Minibinder variants against a SUKH-4 family immunity protein

The target is a SUKH-4 family immunity protein from Actinomycetes.

Target sequence: MTHEDLVDWAGEQGVTRAKWSEVGGWRIPDADKATLMEVGIPHTEDTPLTRVCFQRGPQPSLPTTDGRLLYRVAERQLSDLPDGALTSSWAVEPVTGTVYYVQPDGEPWFANSSVVLWVQCLHHYGLRVDTCDLLLNPDDHEEVAVLAELEELAAELEECDPPAFAGYQGYVWAEFLARWLW

Starting binder sequence: MSRFERRLRRYLRIRVKWYLADRGEDGDDDEAEEIFQRALSFILSVLEEFQSNPEDNIDLLFYLVYLYFKQ

A model of the two together, with the target as the first chain:
Amino acid sequence: MTHEDLVDWAGEQGVTRAKWSEVGGWRIPDADKATLMEVGIPHTEDTPLTRVCFQRGPQPSLPTTDGRLLYRVAERQLSDLPDGALTSSWAVEPVTGTVYYVQPDGEPWFANSSVVLWVQCLHHYGLRVDTCDLLLNPDDHEEVAVLAELEELAAELEECDPPAFAGYQGYVWAEFLARWLW
Amino acid sequence: MSRFERRLRRYLRIRVKWYLADRGEDGDDDEAEEIFQRALSFILSVLEEFQSNPEDNIDLLFYLVYLYFKQ
Repeated sequence: MTHEDLVDWAGEQGVTRAKWSEVGGWRIPDADKATLMEVGIPHTEDTPLTRVCFQRGPQPSLPTTDGRLLYRVAERQLSDLPDGALTSSWAVEPVTGTVYYVQPDGEPWFANSSVVLWVQCLHHYGLRVDTCDLLLNPDDHEEVAVLAELEELAAELEECDPPAFAGYQGYVWAEFLARWLW
Repeated sequence: MSRFERRLRRYLRIRVKWYLADRGEDGDDDEAEEIFQRALSFILSVLEEFQSNPEDNIDLLFYLVYLYFKQ
């Protein structure tokens, strides 16, 4: 997976690469750091995130309800509220590089086994959404065809990272694909 | 029935299946239907209070469903 693979569908402005000053001090695998700095994160409307935002400093600071501290890499804004924006966060577990999607109340959902695989899944998801008119603007009578496209996408993501599909509740890709099925 | 409501019902049926599976229970069709109808009633009542097009706030809708089943 290369930076250009993402830019081909997301555009230059739709892919953000980390600077060494942002992630160089993080305690995550070298391959995952290289992915963040050299490949980047796609963040168009075709992806399940609003913006890329790396936490500051070398210490993980995003808390979860199960007592962990994670490195935030991106967020999804769910709503504006009178007392502030409601957001979920995409975050990376120290040492392991495991990626979680953290709900506004702090509950972590499993996303991917690594940042490397997470970016690959974002690529497969975003490319399919960007290029498949059935997913963008389905008519009611096209529901069977949409389900077939989503089944193919799910199979592609599972082949990429089988642990991401080990369950349903608490597994972010299953959740996002189910949201298309409603 | 509207397109929105049909899709909401489909999604909630998936969520009820997952909820029961996570509890380690074989699905009783009557129990699943009861949980589904309660969830549907709650979500529709919350949407009525917003008095807005729910398709414009779809991420908030999904978070409300998450909160409902988290309990």

All structures and outcomes here are computed, not measured, and real binding may differ.

The first variant combines R15S, D22E and D59P. The binder's R15 and D22 hydrogen-bond to the target's Q169, R15 also pairs with E175, and D59 forms a salt bridge with R76. With these mutations in the starting design, predicted binding declines. Both salt bridges and both hydrogen bonds disappear, and the binder's W18 loses several contacts, so the cost is probably shared.

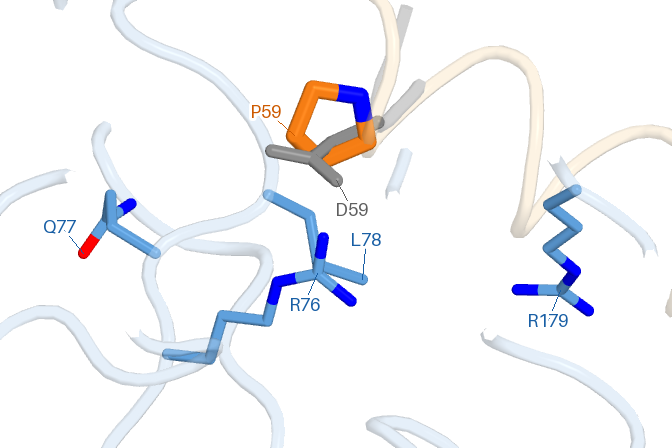
D59P near the target's R76, Q77, L78 and R179, with the old side chain gray, the new one orange and target residues blue. These views use one predicted model apiece and draw its polar contacts as dashes; only those that persist from model to model count as bonds in the text.

I14W, W18L and Y66N alter three packing residues. I14 rests on the target's A178, W18 covers Y168, Q169, A174, E175 and A178, and Y66 lies against Q103, D105, E107 and W109. The mutations render the binder far less sticky in the model. No reliable pose emerges, perhaps because two broad aromatic contacts are removed at once.

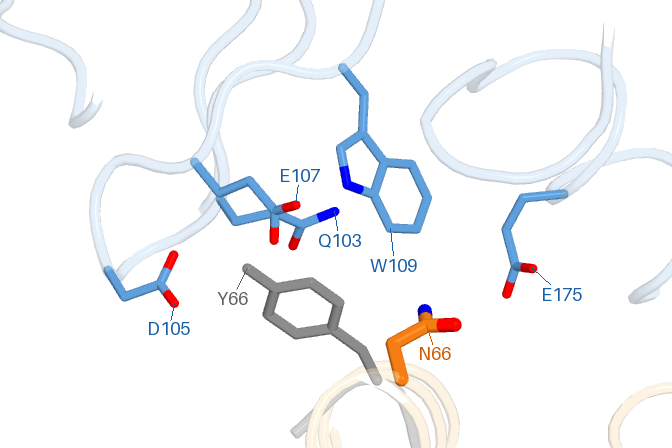
Y66N with the target's Q103, D105, E107, W109 and E175.

W18K replaces the tryptophan covering the target's Y168 and A178, while D59E lengthens the acid paired with R76. The pair is likely a setback. K18 touches Y168 and gains a salt bridge with E175, and E59 reaches both R76 and R179, but the binder's R3 leaves D140. The new charge pairs apparently cannot make up for the lost packing.

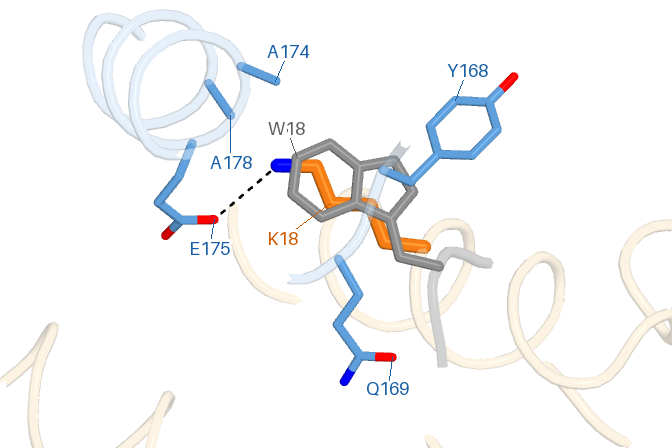
W18K with the target's Y168, Q169, A174, E175 and A178.

R3E reverses a charge paired with the target's D140, and L8Q makes a residue lying against W182 polar. When they enter the best design so far, still the starting one, predicted binding weakens. Q8 keeps its contact, but E3 puts a negative charge beside D140, and the binder's F4 loses W182. Repulsion between the two acids is a plausible contributor.

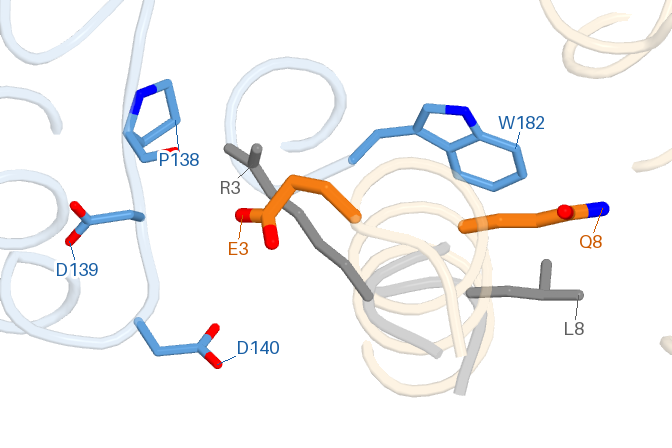
R3E and L8Q with the target's P138, D139, D140 and W182.

L8Q, at the contact with the target's W182, now accompanies Y66F, which removes the hydroxyl from a tyrosine that hydrogen-bonds to D105 and E107. The binder comes out much less sticky in the prediction, and the model cannot place it with confidence. Since the previous variant held a pose with L8Q, suspicion falls on the missing hydroxyl, although Y66F is not tested alone.

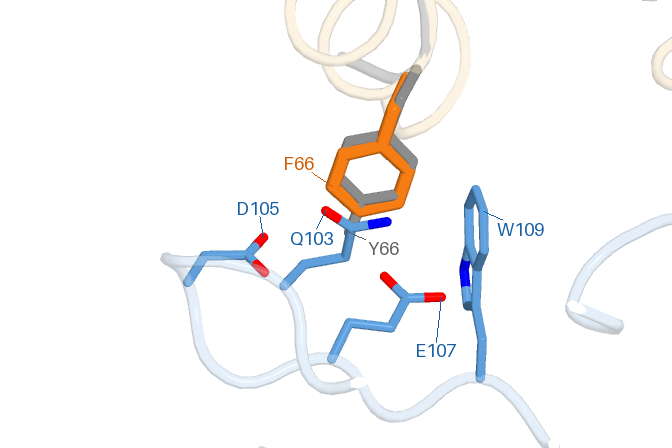
Y66F with the target's Q103, D105, E107 and W109.

The next variant carries R7E, L8K and R10Y. R7 and L8 both lie against the target's W182, while R10 touches L181 and pairs with E143. The set is a predicted step backward. E7 makes no lasting contact, K8 shifts to D140, and Y10 meets L147 and L181 without the salt bridge. Reduced cover on W182 may be responsible, along with the binder's R3 letting go of D140.

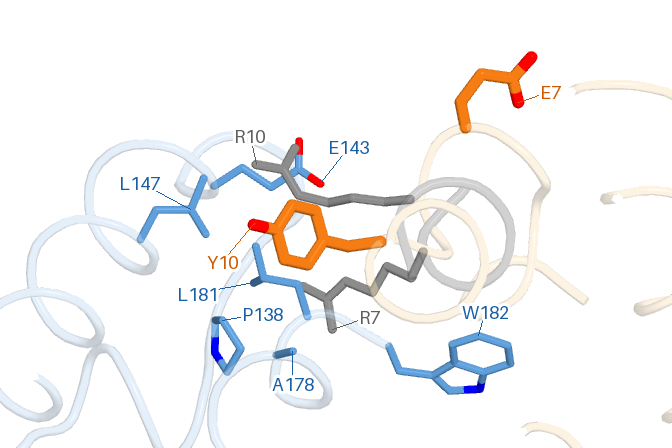
R10Y and R7E with the target's P138, E143, L147, A178, L181 and W182.

R7L changes the arginine resting on the target's W182, and L47I changes a second-helix residue with no regular target contact. With both introduced, predicted binding improves, and this variant becomes the best design so far. L7 touches L181 as well as W182. Leucine plausibly suits that nonpolar pair, but its effect cannot be separated from that of I47, which stays off the interface.

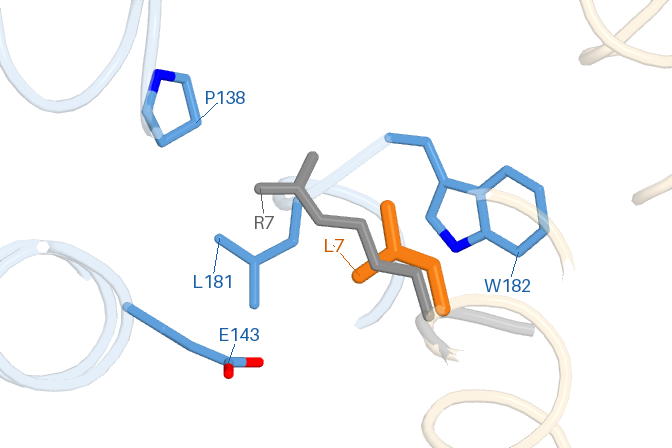
R7L with the target's P138, E143, L181 and W182.

F4K, F62W and L67A come next. F4 contacts the target's W182, F62 sits against R179 and W182, and L67 only grazes D105. Together they leave the modelled binder far less sticky, with no dependable pose. Losing one ring and enlarging another may spoil the fit around W182, though there are no contacts to confirm this.

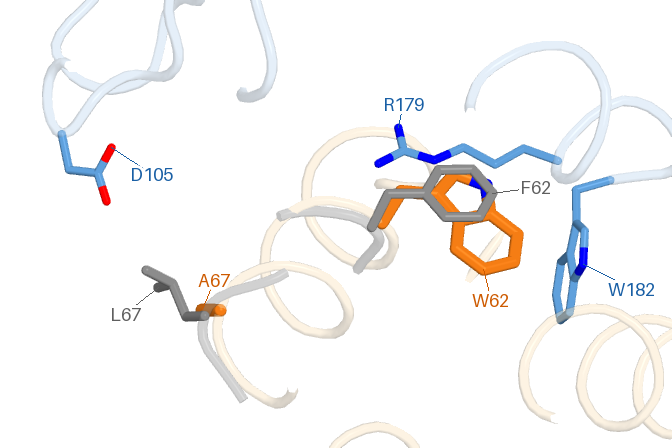
F62W and L67A with the target's D105, R179 and W182.

L8W and F62Y enlarge two residues touching the target's W182, and Y66R replaces the tyrosine beside D105 and E107. This is likely a major setback. W8 merely brushes L181, and Y62 hydrogen-bonds to the backbone of R179 but leaves W182. R66 forms salt bridges with both acids, yet the binder's D59 loses R76 and its Y63 loses L78. The larger side chains may unseat the binder.

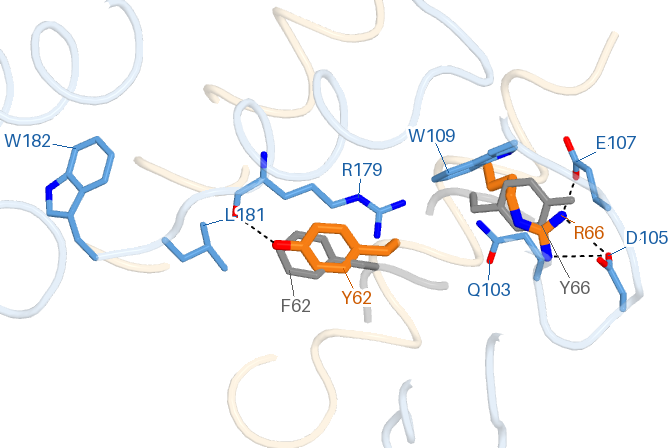
Y66R and F62Y with the target's Q103, D105, E107, W109, R179, L181 and W182.

R15K swaps the base paired with the target's E175, S52L changes a loop residue away from the interface, and I58K replaces a contact with W182. On adding them to the best design so far, predicted binding strengthens, and all three are kept. K15 retains the salt bridge and hydrogen-bonds to Q169, a bond the binder's D22 gives up. K58 still lies against W182, and L52 makes no stable contact. These small shifts do not clearly explain the gain.

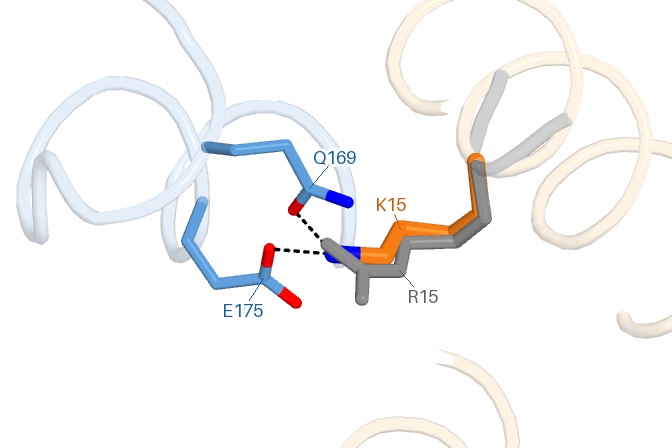
R15K with the target's Q169 and E175.

F4E and F62Y alter two rings that touch the target's W182, and Y68F alters one outside the interface. They make the binder stickier in the model and are carried forward. E4 hydrogen-bonds to W182, while Y62 keeps its packing and adds hydrogen bonds to the backbone of R179 and W182. Pairing up these polar groups may help, though no single mutation can be credited.

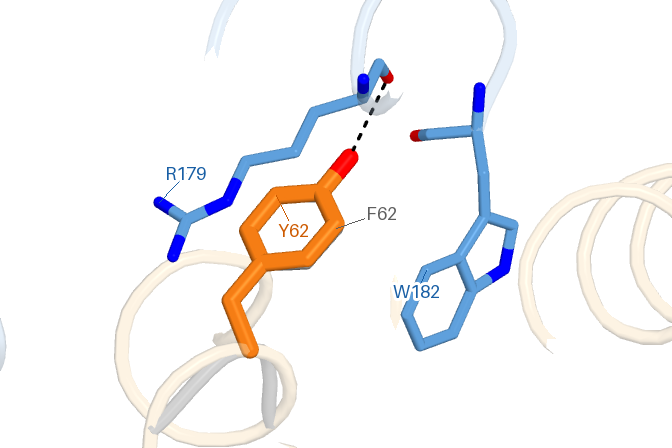
F62Y with the target's R179 and W182.

D59E, Y62F and K70E change, respectively, the partner of the target's R76, the tyrosine bonded to the backbone of R179 and W182, and the lysine bridging D105 and E107. The combination is likely a loss. E59 pairs with both R76 and R179, but F62 lacks the backbone bonds and E70 faces two acids. Replacing attraction with repulsion at position 70 seems the most probable cause.

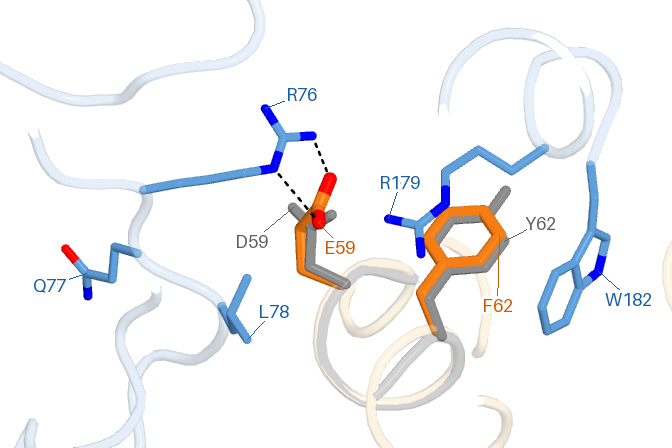
D59E and Y62F with the target's R76, Q77, L78, R179 and W182.

Another variant has L7D, R10K and L60I. In the best design so far, L7 touches the target's L181 and W182, R10 touches L147 and L181, and L60 makes a backbone-to-backbone hydrogen bond with L78. With these mutations, predicted binding holds steady, and they are not adopted. D7 still meets W182, I60 rests on S79, and K10 pairs with E143 as the binder's R6 releases it. Gains and losses appear to cancel.

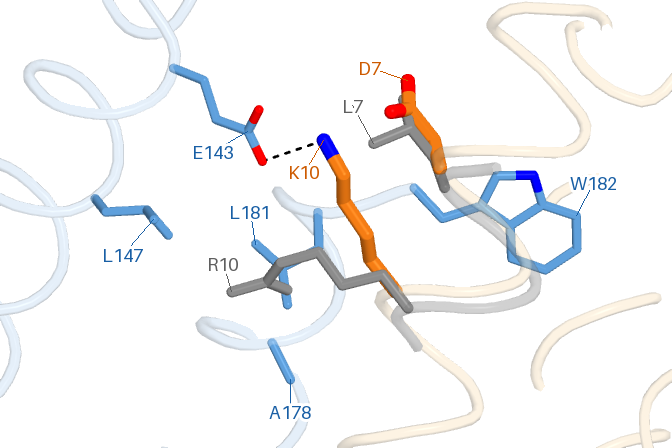
R10K and L7D with the target's E143, L147, A178, L181 and W182.

L7D, at the contact with the target's L181 and W182, is next paired with L60Q, at the backbone bond to L78. The modelled binder is about as sticky as before, and neither mutation is kept. D7 stays on W182, the binder's R10 takes over E143 from R6, and Q60 preserves the backbone bond while touching S79. Neither leucine seems essential here.

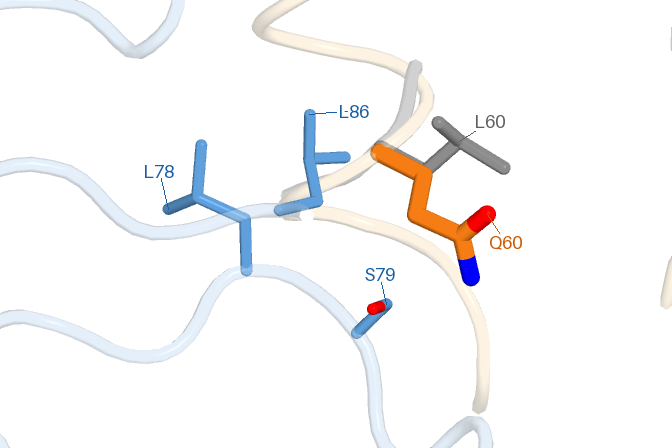
L60Q with the target's L78, S79 and L86.

R10F replaces the arginine on the target's L147 and L181, D59N neutralizes the acid paired with R76, and L60V shortens the residue bonded to L78. The set is likely a step down. F10 touches E143 and L181, N59 holds R76 by only a hydrogen bond, and V60 meets S79 without the backbone bond. L60I lost that bond too with no net cost, which points more toward the lost charges at positions 10 and 59.

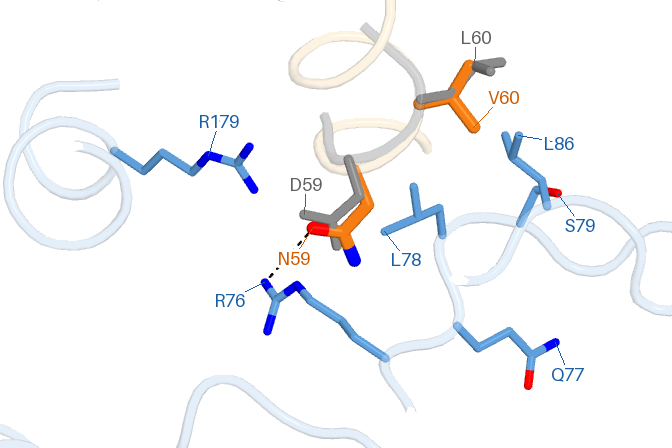
D59N and L60V with the target's R76, Q77, L78, S79, L86 and R179.

E4W, R10I and Y11W all fall in the first helix. E4 hydrogen-bonds to the target's W182, R10 lies on L147 and L181, and Y11 hydrogen-bonds to E175 while touching A178, R179 and W182. Once they are introduced, predicted binding drops sharply. W4 and I10 hardly reach the target, and W11 keeps the packing but not the hydrogen bond. Nonpolar bulk appears to be a poor substitute for these well-placed polar side chains.

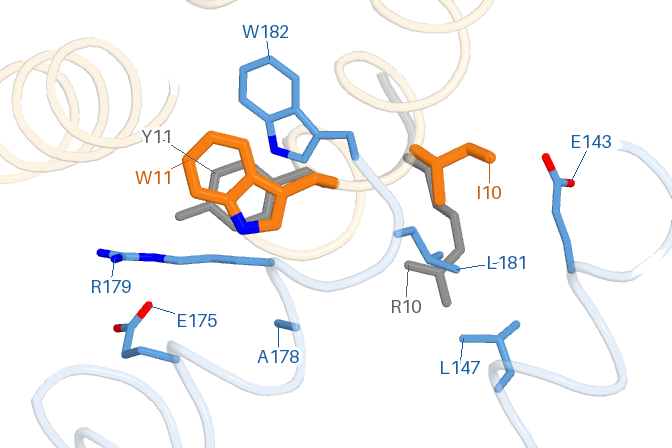
Y11W and R10I with the target's E143, L147, E175, A178, R179, L181 and W182.

R3K changes the partner of the target's D140, L7K the leucine on L181 and W182, and Y62F the tyrosine bonded to the backbone of R179 and W182. They leave the binder no more or less sticky in the prediction and are not retained. K3 loses contact and F62 only packs, but K7 pairs with D139 and the binder's R10 bonds to E143 and the backbone of L181. Either the lost bonds matter little or the new ones compensate.

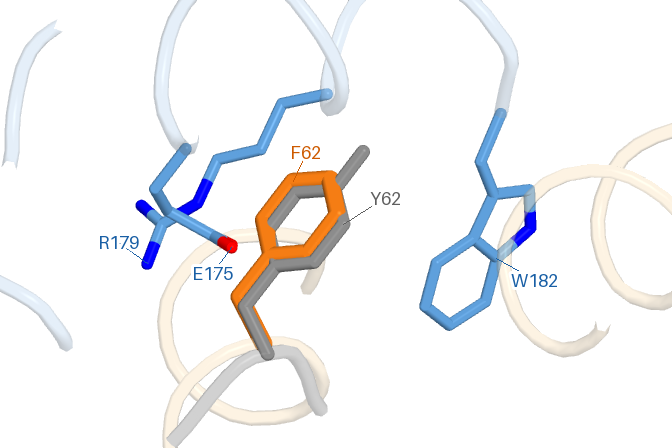
Y62F with the target's E175, R179 and W182.

E4Y and L61I change two contacts with the target's W182, and K70L replaces the lysine paired with D105 and E107. This is likely a severe setback. Y4 and I61 both touch W182, but the hydrogen bond from position 4 is gone. L70 only skims D105, and the binder's Y66 loses its bond to E107. A weaker hold on the two acids probably contributes.

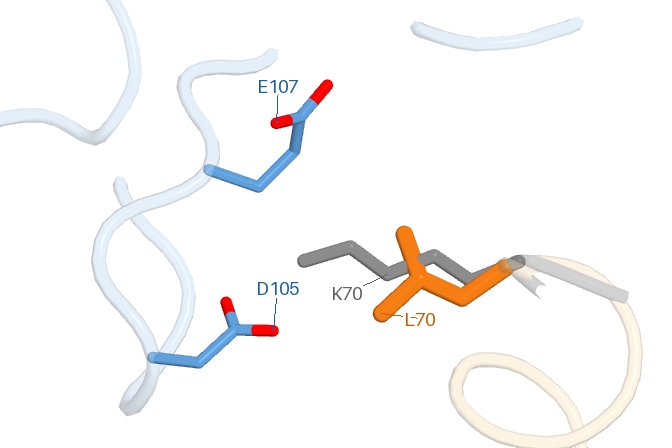
K70L with the target's D105 and E107.

The best design overall is the variant that introduced F4E, F62Y and Y68F, which also inherits R7L, L47I, R15K, S52L and I58K. It is predicted to bind far better than the starting design, with a confidently modelled interface.

Final binder sequence: MSREERLLRRYLRIKVKWYLADRGEDGDDDEAEEIFQRALSFILSVIEEFQLNPEDNKDLLYYLVYLFFKQ

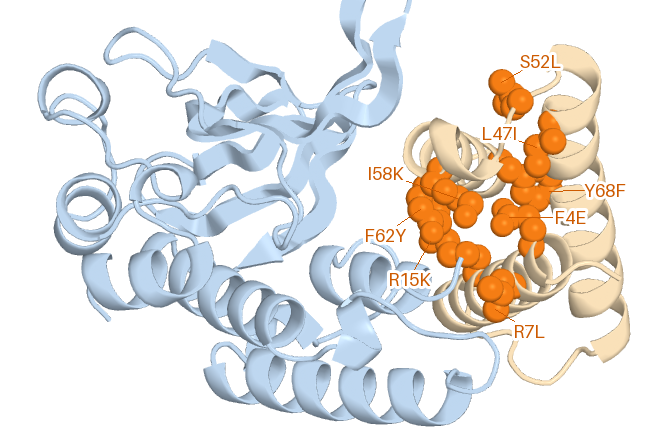
The final complex, with the target pale blue, the binder pale orange and side chains that differ from the start as orange spheres.

The predictions favor a binder that surrounds the target's W182 with side chains from its first and third helices. These need not all be nonpolar: L8, L61 and Y11 pack there, while E4, K58 and Y62 offer hydrogen bonds. Position 7 tolerates leucine, aspartate or lysine, and position 62 takes tyrosine or phenylalanine. Tryptophan at 4, 8, 11 or 62 appears only in variants predicted to be much worse.

Elsewhere, the model favors the binder's W18 across the target's Y168, A174 and A178, Y63 against L78 and L86, and Y66 with its hydroxyl at D105 and E107. It also prefers complementary charges: lysine at 70 for those two acids, a base at 15 for E175, a base at 10 near E143, and aspartate at 59 for R76. The predictions argue against acids at 3 or 70, which face target acids, and against trading W18 or Y66 for a charged residue, even one that makes salt bridges. Because every variant combines mutations, these preferences remain inferences.